# Side-chain swaps in an antibody Fv against a tail assembly chaperone

The target was a tail assembly chaperone from *Paraburkholderia*.

Target sequence: MPYVLAKNPTFTTLVRVVEPGTADDGSLETHEFTAEFKRLKRDEAEALMKSGQLAYVVLADVLVGWSGLKGEDGAVLPFTTQYRDALLQIPHAIVALWDAFLLNTSGAARKN

Starting Fv, numbered sequentially along each chain: VH: EVTLKESGPALVKPTQTLTLTCTFSGFPGSISVVEVGWIRQPPGKALEWLANIFPFDVKFYNPSLKNRLTISKDTSKNQVVLTMTNMDPVDTATYYCARMRVIGVDVWGQGTMVTVSS VL: DIQMTQSPSSLSASVGDRVTITCLASEDIYGFLAWYQQKPGKAPKLLIYAASVLQSGVPSRFSGSGSGTDYTLTISSLQPEDFATYYCQQNGKGRTTFGGGTKVEIK

Predicted starting complex, target first:
């Protein structure tokens, strides 16, 4: 078996997607799932930020899995590149994924 | 509740350098992970973005003002500092600091009016 | 850089009117668009983000729509407190851009 230097190559975090509710009162709906992202070294993260690429382009590279994401029939949707690309066409999802990725990649202090 | 407050001079003479400080209050943890921007608004005119600073000290500047602007973070003081060189009367404006998110600006400072005149 | 062209620059309307404000991006911004309301002497207030999501506490008479380069803010029935200046903003890149603003005045 090949030797691999010990490190956690990914991390997982809760992603909370906020959308307008179905009620005509300005309410919001929240949908949650767990995303898995590449764990970037500081120089890699800096290079991606400096590139000025659109958030969905960066996310297509770093989003490598999820659990608990559901399709329209309520069944859990598996992670595939096709479903990843479909998710990254939804602005509300991009916002939520980007916020989660940035918060966890920049070494954010936890709220107590 | 996170709040932002701008501080700096209300009056600057032409050619001087303006230094503005944005201080975060009520933020749990270090602002090293926060995207911060500066936006100005001349009296009666539109909002104009000046600069952003991202995590890992990544910075973006308004191209039309790039050579005049410097943005930095002082995480030990929970502060972000903007300097703008060679001030001119056309730079008279209210200057806002802002917490930038991919969703937009979710927290604005109250703004500080800077007048540039002789 | 992405240019944001907002129209109209001003409009006059009566209470109860439907008001529509448009924002045109010079290139696709993929729904990364926010709308702000600003009253005189105050900082702007976020109304809508991700093109169509209402910020908490924003009345349902406000709605946002659009995709690609074309985006719209609609106030379905104008109220007295809605007389203000409205700005759009693209925020999908590290360099953000505001529209020129739309002043909504009482007729």
């Amino acid at each position: 078996m090949p030797y691999v230097l010990a490190k956690n190559p990914t991390f997982t975090t809760l992603v909370r997607v906020v959308e307008p509710g179905t009620a005509d009162d300005g309410s919001l709906e929240t949908h949650e799932f767990t995303a898995e992202f590449k764990r970037l070294k500081r120089d890699e993260a800096e290079a991606l930020m400096k590139s000025g690429q659109l958030a969905y382009v960066v996310l297509a590279d770093v989003l490598v899995g999820w659990s608990g994401l559901k399709g329209e029939d309520g069944a859990v949707l598996p992670f595939t590149t096709q479903y990843r690309d479909a998710l990254l066409q939804i602005p509300h999802a991009i916002v939520a994924l980007w916020d989660a990725f940035l918060l966890n990649t920049s070494g954010a202090a936890r709220k107590n | 509740e996170v709040t932002l407050k701008e501080s700096g001079p209300a009056l600057v003479k032409p050619t001087q350098t303006l230094t503005l400080t944005c201080t975060f209050s009520g933020f749990p943890g270090s602002i090293s992970v926060v995207e911060v921007g500066w936006i100005r608004q001349p009296p009666g005119k539109a909002l104009e973005w000046l600069a952003n600073i991202f995590p890992f000290d990544v910075k973006f500047y308004n191209p039309s003002l790039k050579n005049r602007l410097t943005i930095s973070k002082d995480t030990s003081k929970n502060q972000v500092v903007l300097t703008m060189t060679n001030m001119d009367p056309v730079d008279t404006a209210t200057y806002y600091c802002a917490r930038m998110r991919v969703i937009g600006v979710d927290v604005w400072g109250q703004g500080t009016m800077v007048t540039v005149s002789s | 850089d992405i240019q944001m062209t907002q129209s109209p620059s001003s409009l006059s309307a009566s209470v109860g009117d439907r008001v529509t404000i448009t924002c045109l991006a010079s290139e696709d911004i993929y729904g990364f668009l926010a709308w702000y309301q600003q009253k005189p002497g105050k900082a702007p207030k976020l109304l809508i983000y991700a093109a169509s999501v209402l910020q908490s506490g924003v009345p349902s008479r406000f709605s946002g729509s659009g995709s690609g380069t074309d985006y719209t803010l609609t106030i379905s029935s104008l109220q007295p407190e809605d007389f203000a200046t409205y700005y759009c903003q693209q925020n999908g890149k590290g360099r953000t851009t505001f529209g020129g603003g739309t002043k909504v005045e009482i007729k």

Every structure, gain, loss and neutral effect described here was estimated by computation, not measured.

## The heavy-chain loops

Round 1 combined heavy P28→F, V58→F and V102→K with light L54→V. Heavy V58 had rested against target M49 and K50, and heavy V102 against target V95 and W98. Heavy P28 had no lasting partner, and light L54 grazed target G26 and L28. The predicted effect was to weaken binding greatly, and no reliable complex emerged. A charge beside nonpolar residues, or crowding by the ring at heavy 58, may have been responsible.

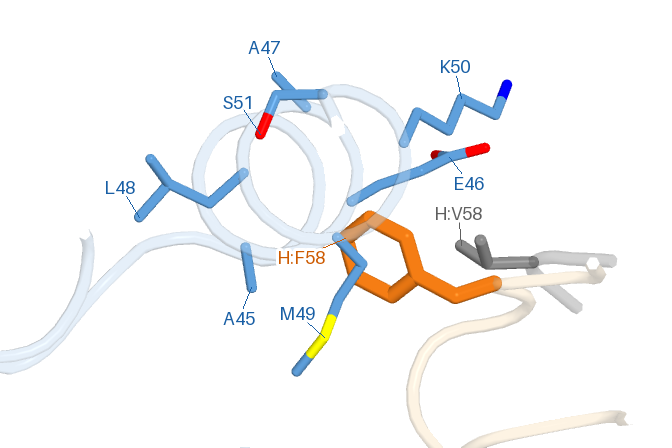
Heavy V58→F overlaid on the earlier pose near target M49 and K50, with the old side chain gray, the new orange and the target blue. In every panel, a dashed line is a polar contact in that particular model; the discussion ignores those that don't recur across predictions.

Round 2 paired heavy V58→D with heavy F56→H, replacing a ring that lay against target R42, A45, E46 and S106. In this mutant, predicted binding was sharply diminished. The binder could not be placed with confidence, perhaps because both swaps made a packing surface more polar.

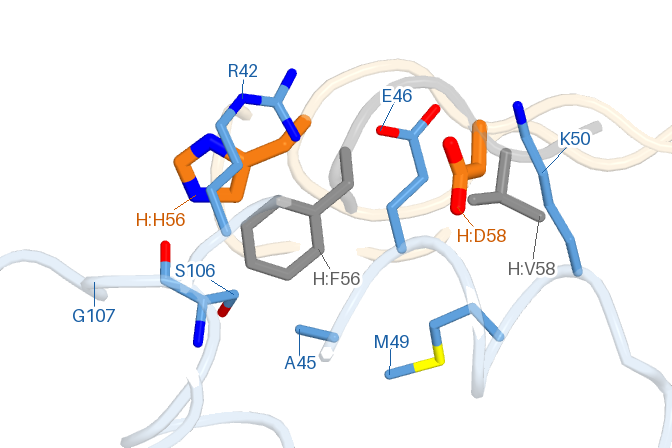
Heavy F56→H and V58→D overlaid on the earlier pose near target R42, E46, M49 and K50.

Round 3 introduced heavy G29→S, at a position without stable contacts, and heavy P55→L, where proline had touched target L102 and S106. Compared with the starting design, this binder showed a gain in predicted affinity and became the template for further swaps. The serine brushed target L103, and the leucine kept target S106. Elsewhere, heavy F54 reached target L102 and light Y49 hydrogen-bonded to target H92, while some packing on target I94 and V95 lapsed. Removing proline may have let the loop resettle, although neither swap was tested alone.

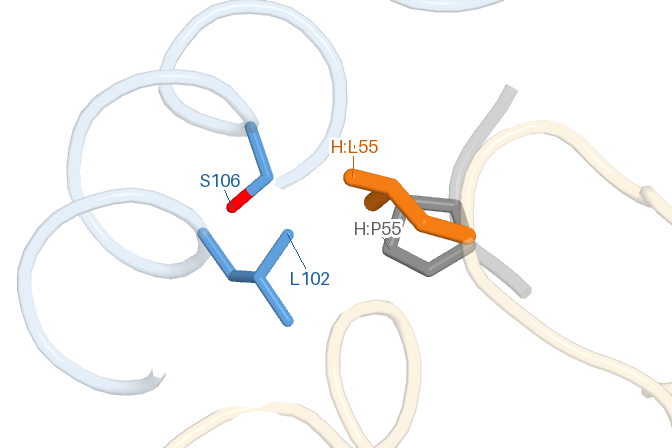
Heavy P55→L beside target L102 and S106.

## The light chain and the helix around target H92

Round 4 joined heavy V58→Q, beside target M49 and K50, to light Y49→L, V53→L and S56→V. Light Y49, a framework residue, had both packed against and hydrogen-bonded to target H92. Light V53 skimmed target P91 and H92, and light S56 target G26 and L28. The computed verdict on binding was much worse. With no dependable pose, the cause remained open, though losing the light-chain ring or the compact heavy-chain valine could have mattered.

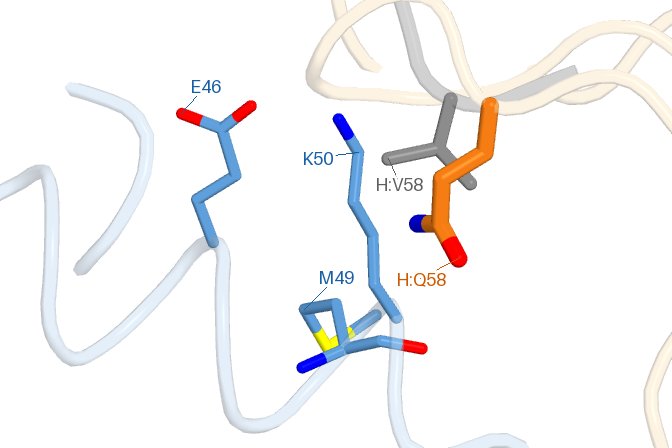
Heavy V58→Q beside target E46, M49 and K50.

Round 5 tried light F32→Y, adding a hydroxyl beside target L54 and Y56, and light Y49→F, removing the one bonded to target H92. With these in place, the binder roughly matched the template in predicted binding, and neither swap was kept. Light Y32 hydrogen-bonded to the backbone of target Y56, and light F49 lay against target P91 and H92. One hydrogen bond had been traded for another, and packing gained by heavy CDR-H3 may have offset that lost by heavy F54.

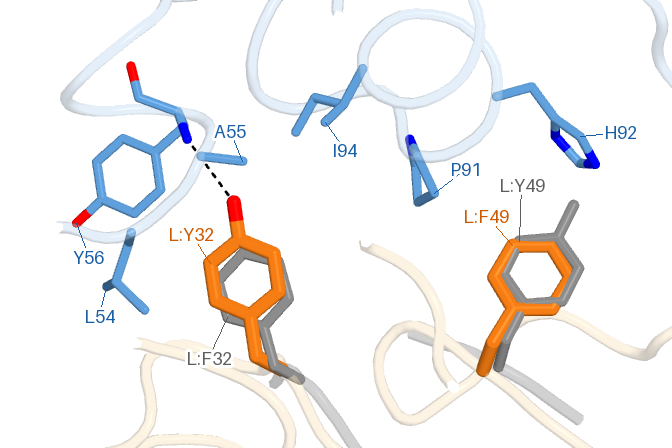
Light F32→Y and Y49→F with target L54, Y56, P91 and H92.

Round 6 repeated light F32→Y alongside heavy I103→F, whose isoleucine only just reached target V95. Applied to the template, the pair was predicted to favor binding, and both were carried forward. The bond to target Y56 returned, and heavy F103 spread across target P91, I94 and V95. Given the neutral round 5, fuller coverage of this nonpolar patch seemed the likelier source of the gain, though it was not isolated.

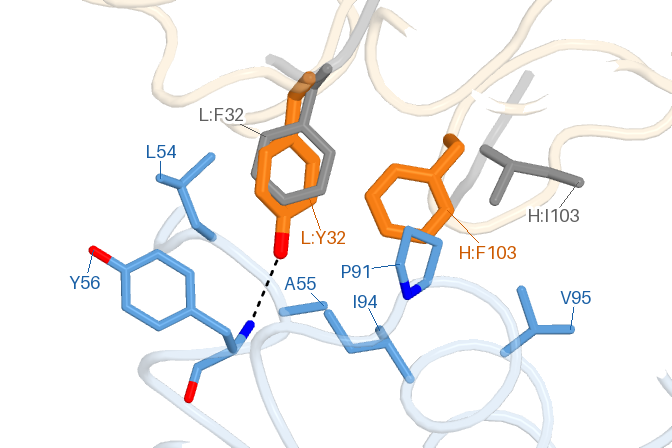
Light F32→Y and heavy I103→F with target Y56, P91, I94 and V95.

## Around target D99 and the rim of the site

Round 7 made heavy L55→M, next to target S106, and heavy R101→H, replacing an arginine salt-bridged to target D99. Their modelled effect was to strengthen binding, and both entered the template. The methionine touched target M49, L102 and S106, while the histidine hydrogen-bonded to target D99 and leaned on target V95. A flexible, unbranched chain and a compact polar ring may each have fitted more closely.

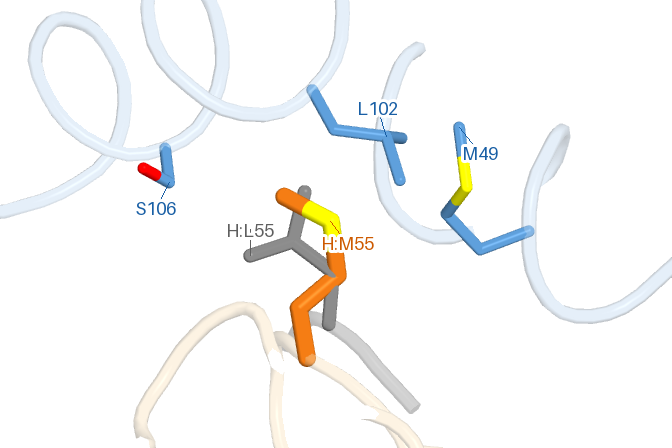
Heavy L55→M among target M49, L102 and S106.

Round 8 combined heavy S32→D, H101→R and F103→Y with light G94→P. Heavy S32 had no regular partner, heavy H101 and F103 held the contacts just described, and light G94 grazed target G52. The mutant's predicted binding was diminished. The aspartate found no partner, the arginine regained its salt bridge but did not pack against target V95, the tyrosine kept the same neighbors, and the proline met target G52. Heavy F60 also left target K50, so lost packing may have outweighed the restored charge pair.

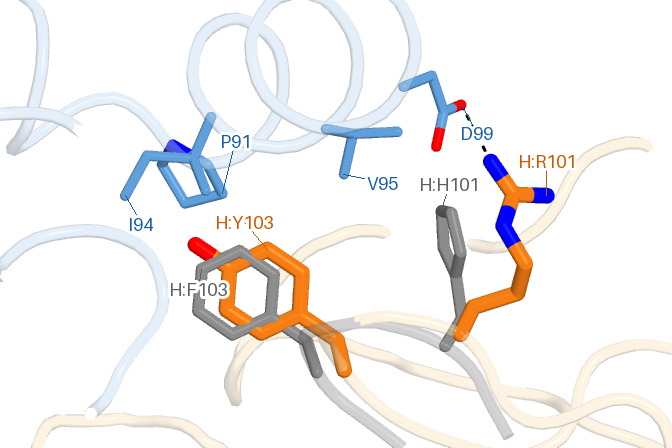
Heavy F103→Y and H101→R with target P91, I94, V95 and D99.

Round 9 paired heavy S32→D with light V53→G, removing a side chain that now rested on target P91. Relative to the template, the binder showed a loss of predicted affinity. Neither new residue held a contact, and heavy V102 parted from target W98. The missing valine offered a plausible explanation, since glycine has no side chain to pack.

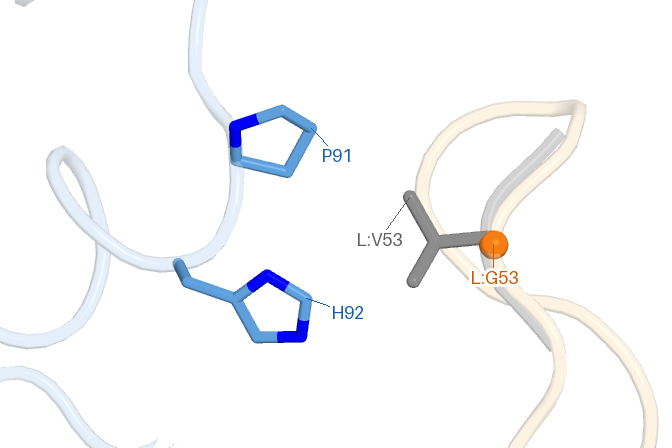
Light V53→G beside target P91 and H92.

Round 10 again used heavy S32→D and H101→R, now with light G92→A and K93→F, both in faint contact with the target loop from G52 to L54. The computed verdict was worsened binding. The aspartate formed a salt bridge with target R110 and a hydrogen bond with target S106. The phenylalanine packed against target L54, which the alanine only brushed. These contacts did not explain the decline, although the arginine again bridged to target D99 without histidine's packing on target V95.

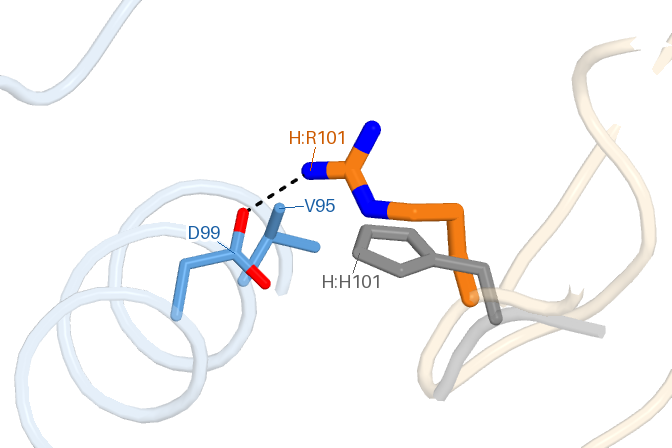
Heavy H101→R beside target V95 and D99.

Round 11 brought together heavy I31→T and S32→D with light Y49→F and N91→L. Of the old residues, only light Y49 had a persistent contact, its hydrogen bond to target H92. With these swaps in place, the binder was predicted to outperform the template, and replaced it. Heavy D32 paired with target R110, light F49 lay against target H92, light L91 grazed target L54, and heavy T31 remained unengaged. The salt bridge may have helped, but it had also formed in round 10, and no single swap could be credited.

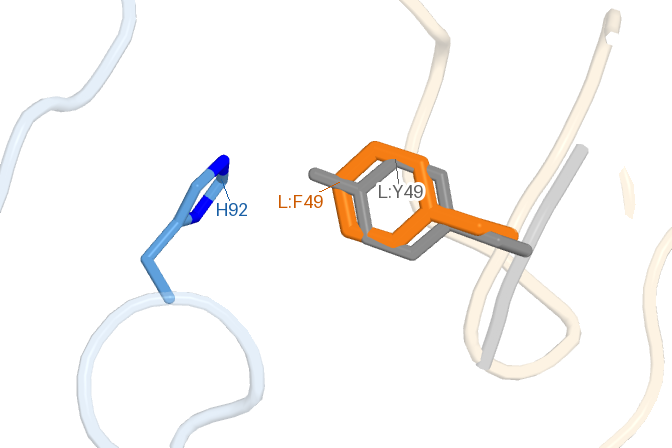
Light Y49→F beside target H92.

## The heavy-chain aromatic rings and the target G52 loop

Round 12 tested heavy F103→Y, over target P91, I94 and V95, with light K93→L, whose backbone was now hydrogen-bonded to that of target G52. Applied to the template, the pair strongly disfavored predicted binding. The tyrosine retained the patch and the leucine reached target G52, Q53 and W98, but light 93 and 94 both lost their backbone bonds to target G52. Accommodating the leucine may have pulled the loops out of register.

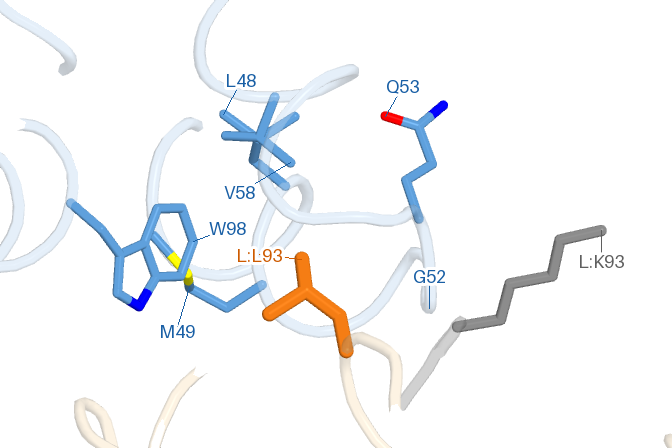
Light K93→L near target G52, Q53 and W98, with the old binder overlaid on the new pose.

Round 13 replaced two rings through heavy F56→M and F103→V. The first had spanned target R42, A45, E46, M49 and A109, and the second the patch around target I94. The expected effect was to weaken binding severely. The methionine kept only target R42 and E46, the valine only target V95, and light K93 lost its backbone bond. The smaller side chains apparently could not cover the same surfaces.

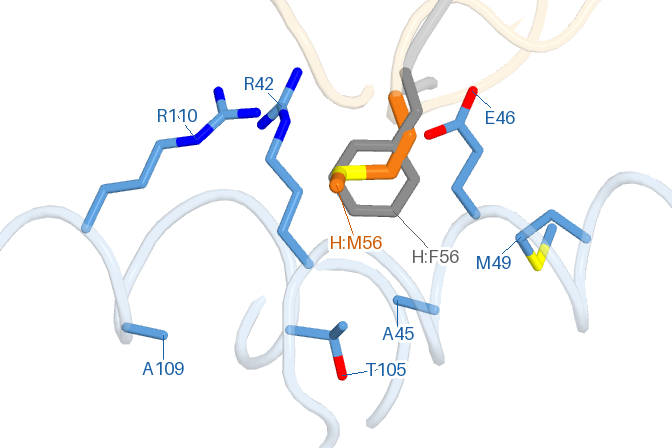
Heavy F56→M with target R42, A45, E46, M49 and A109.

Round 14 combined heavy F103→Y with heavy M55→I, where methionine had linked target M49, L102 and S106. This mutant's modelled binding was diminished. The isoleucine reached only target M49, the tyrosine's neighbors were unchanged, and heavy V102 lost target W98. The branched chain may have been too short, or the hydroxyl poorly suited to a nonpolar patch.

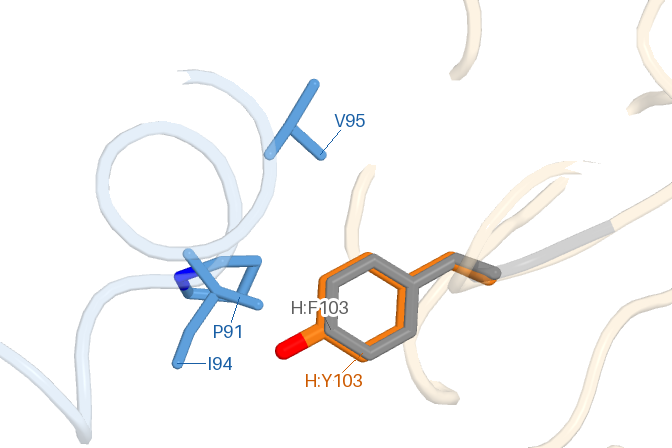
Heavy F103→Y over target P91, I94 and V95.

Round 15 paired heavy F56→M with heavy V102→L, enlarging the residue against target V95 and W98. Compared with the template, the binder showed a large loss of predicted affinity. The methionine touched target A45, E46 and L102, the leucine shifted to target A55, I94 and W98, and light G94 lost its bond to target G52. As in round 13, removal of the heavy F56 ring was a likely contributor.

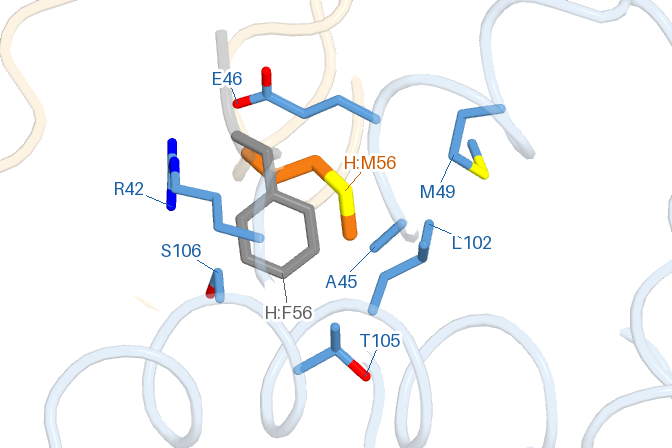
Heavy F56→M near target A45, E46 and L102, with the old binder overlaid on the new pose.

## The interface as a whole

The best design came from round 11 and was predicted to bind far better than the start. It carried heavy G29→S, I31→T, S32→D, P55→M, R101→H and I103→F, with light F32→Y, Y49→F and N91→L.

Final sequence: VH: EVTLKESGPALVKPTQTLTLTCTFSGFPSSTDVVEVGWIRQPPGKALEWLANIFMFDVKFYNPSLKNRLTISKDTSKNQVVLTMTNMDPVDTATYYCARMHVFGVDVWGQGTMVTVSS VL: DIQMTQSPSSLSASVGDRVTITCLASEDIYGYLAWYQQKPGKAPKLLIFAASVLQSGVPSRFSGSGSGTDYTLTISSLQPEDFATYYCQQLGKGRTTFGGGTKVEIK

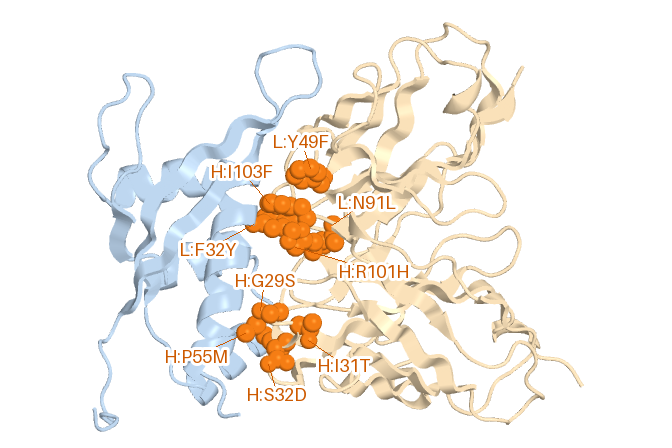
The final complex, with the target pale blue, the binder pale orange and the changed side chains as orange spheres.

The predictions favored nonpolar packing on the target helices: phenylalanine at heavy 56 against target R42 to M49, phenylalanine at heavy 103 over target P91, I94 and V95, and methionine at heavy 55 between target M49 and L102. Valines at heavy 58, heavy 102 and light 53 added to this packing, as did an aromatic ring at light 49 beside target H92. The favored polar links joined heavy H101 to target D99, heavy D32 to target R110, light Y32 to the backbone of target Y56, and the backbones of light K93 and G94 to target G52.

Because swaps always came in groups, the cautions were inferences. The predictions argued against removing the ring at heavy 56 or making it polar, replacing those valines, placing tyrosine or valine at heavy 103, and using isoleucine at heavy 55. They also disfavored designs that restored arginine at heavy 101 or put a bulky nonpolar side chain at light 93.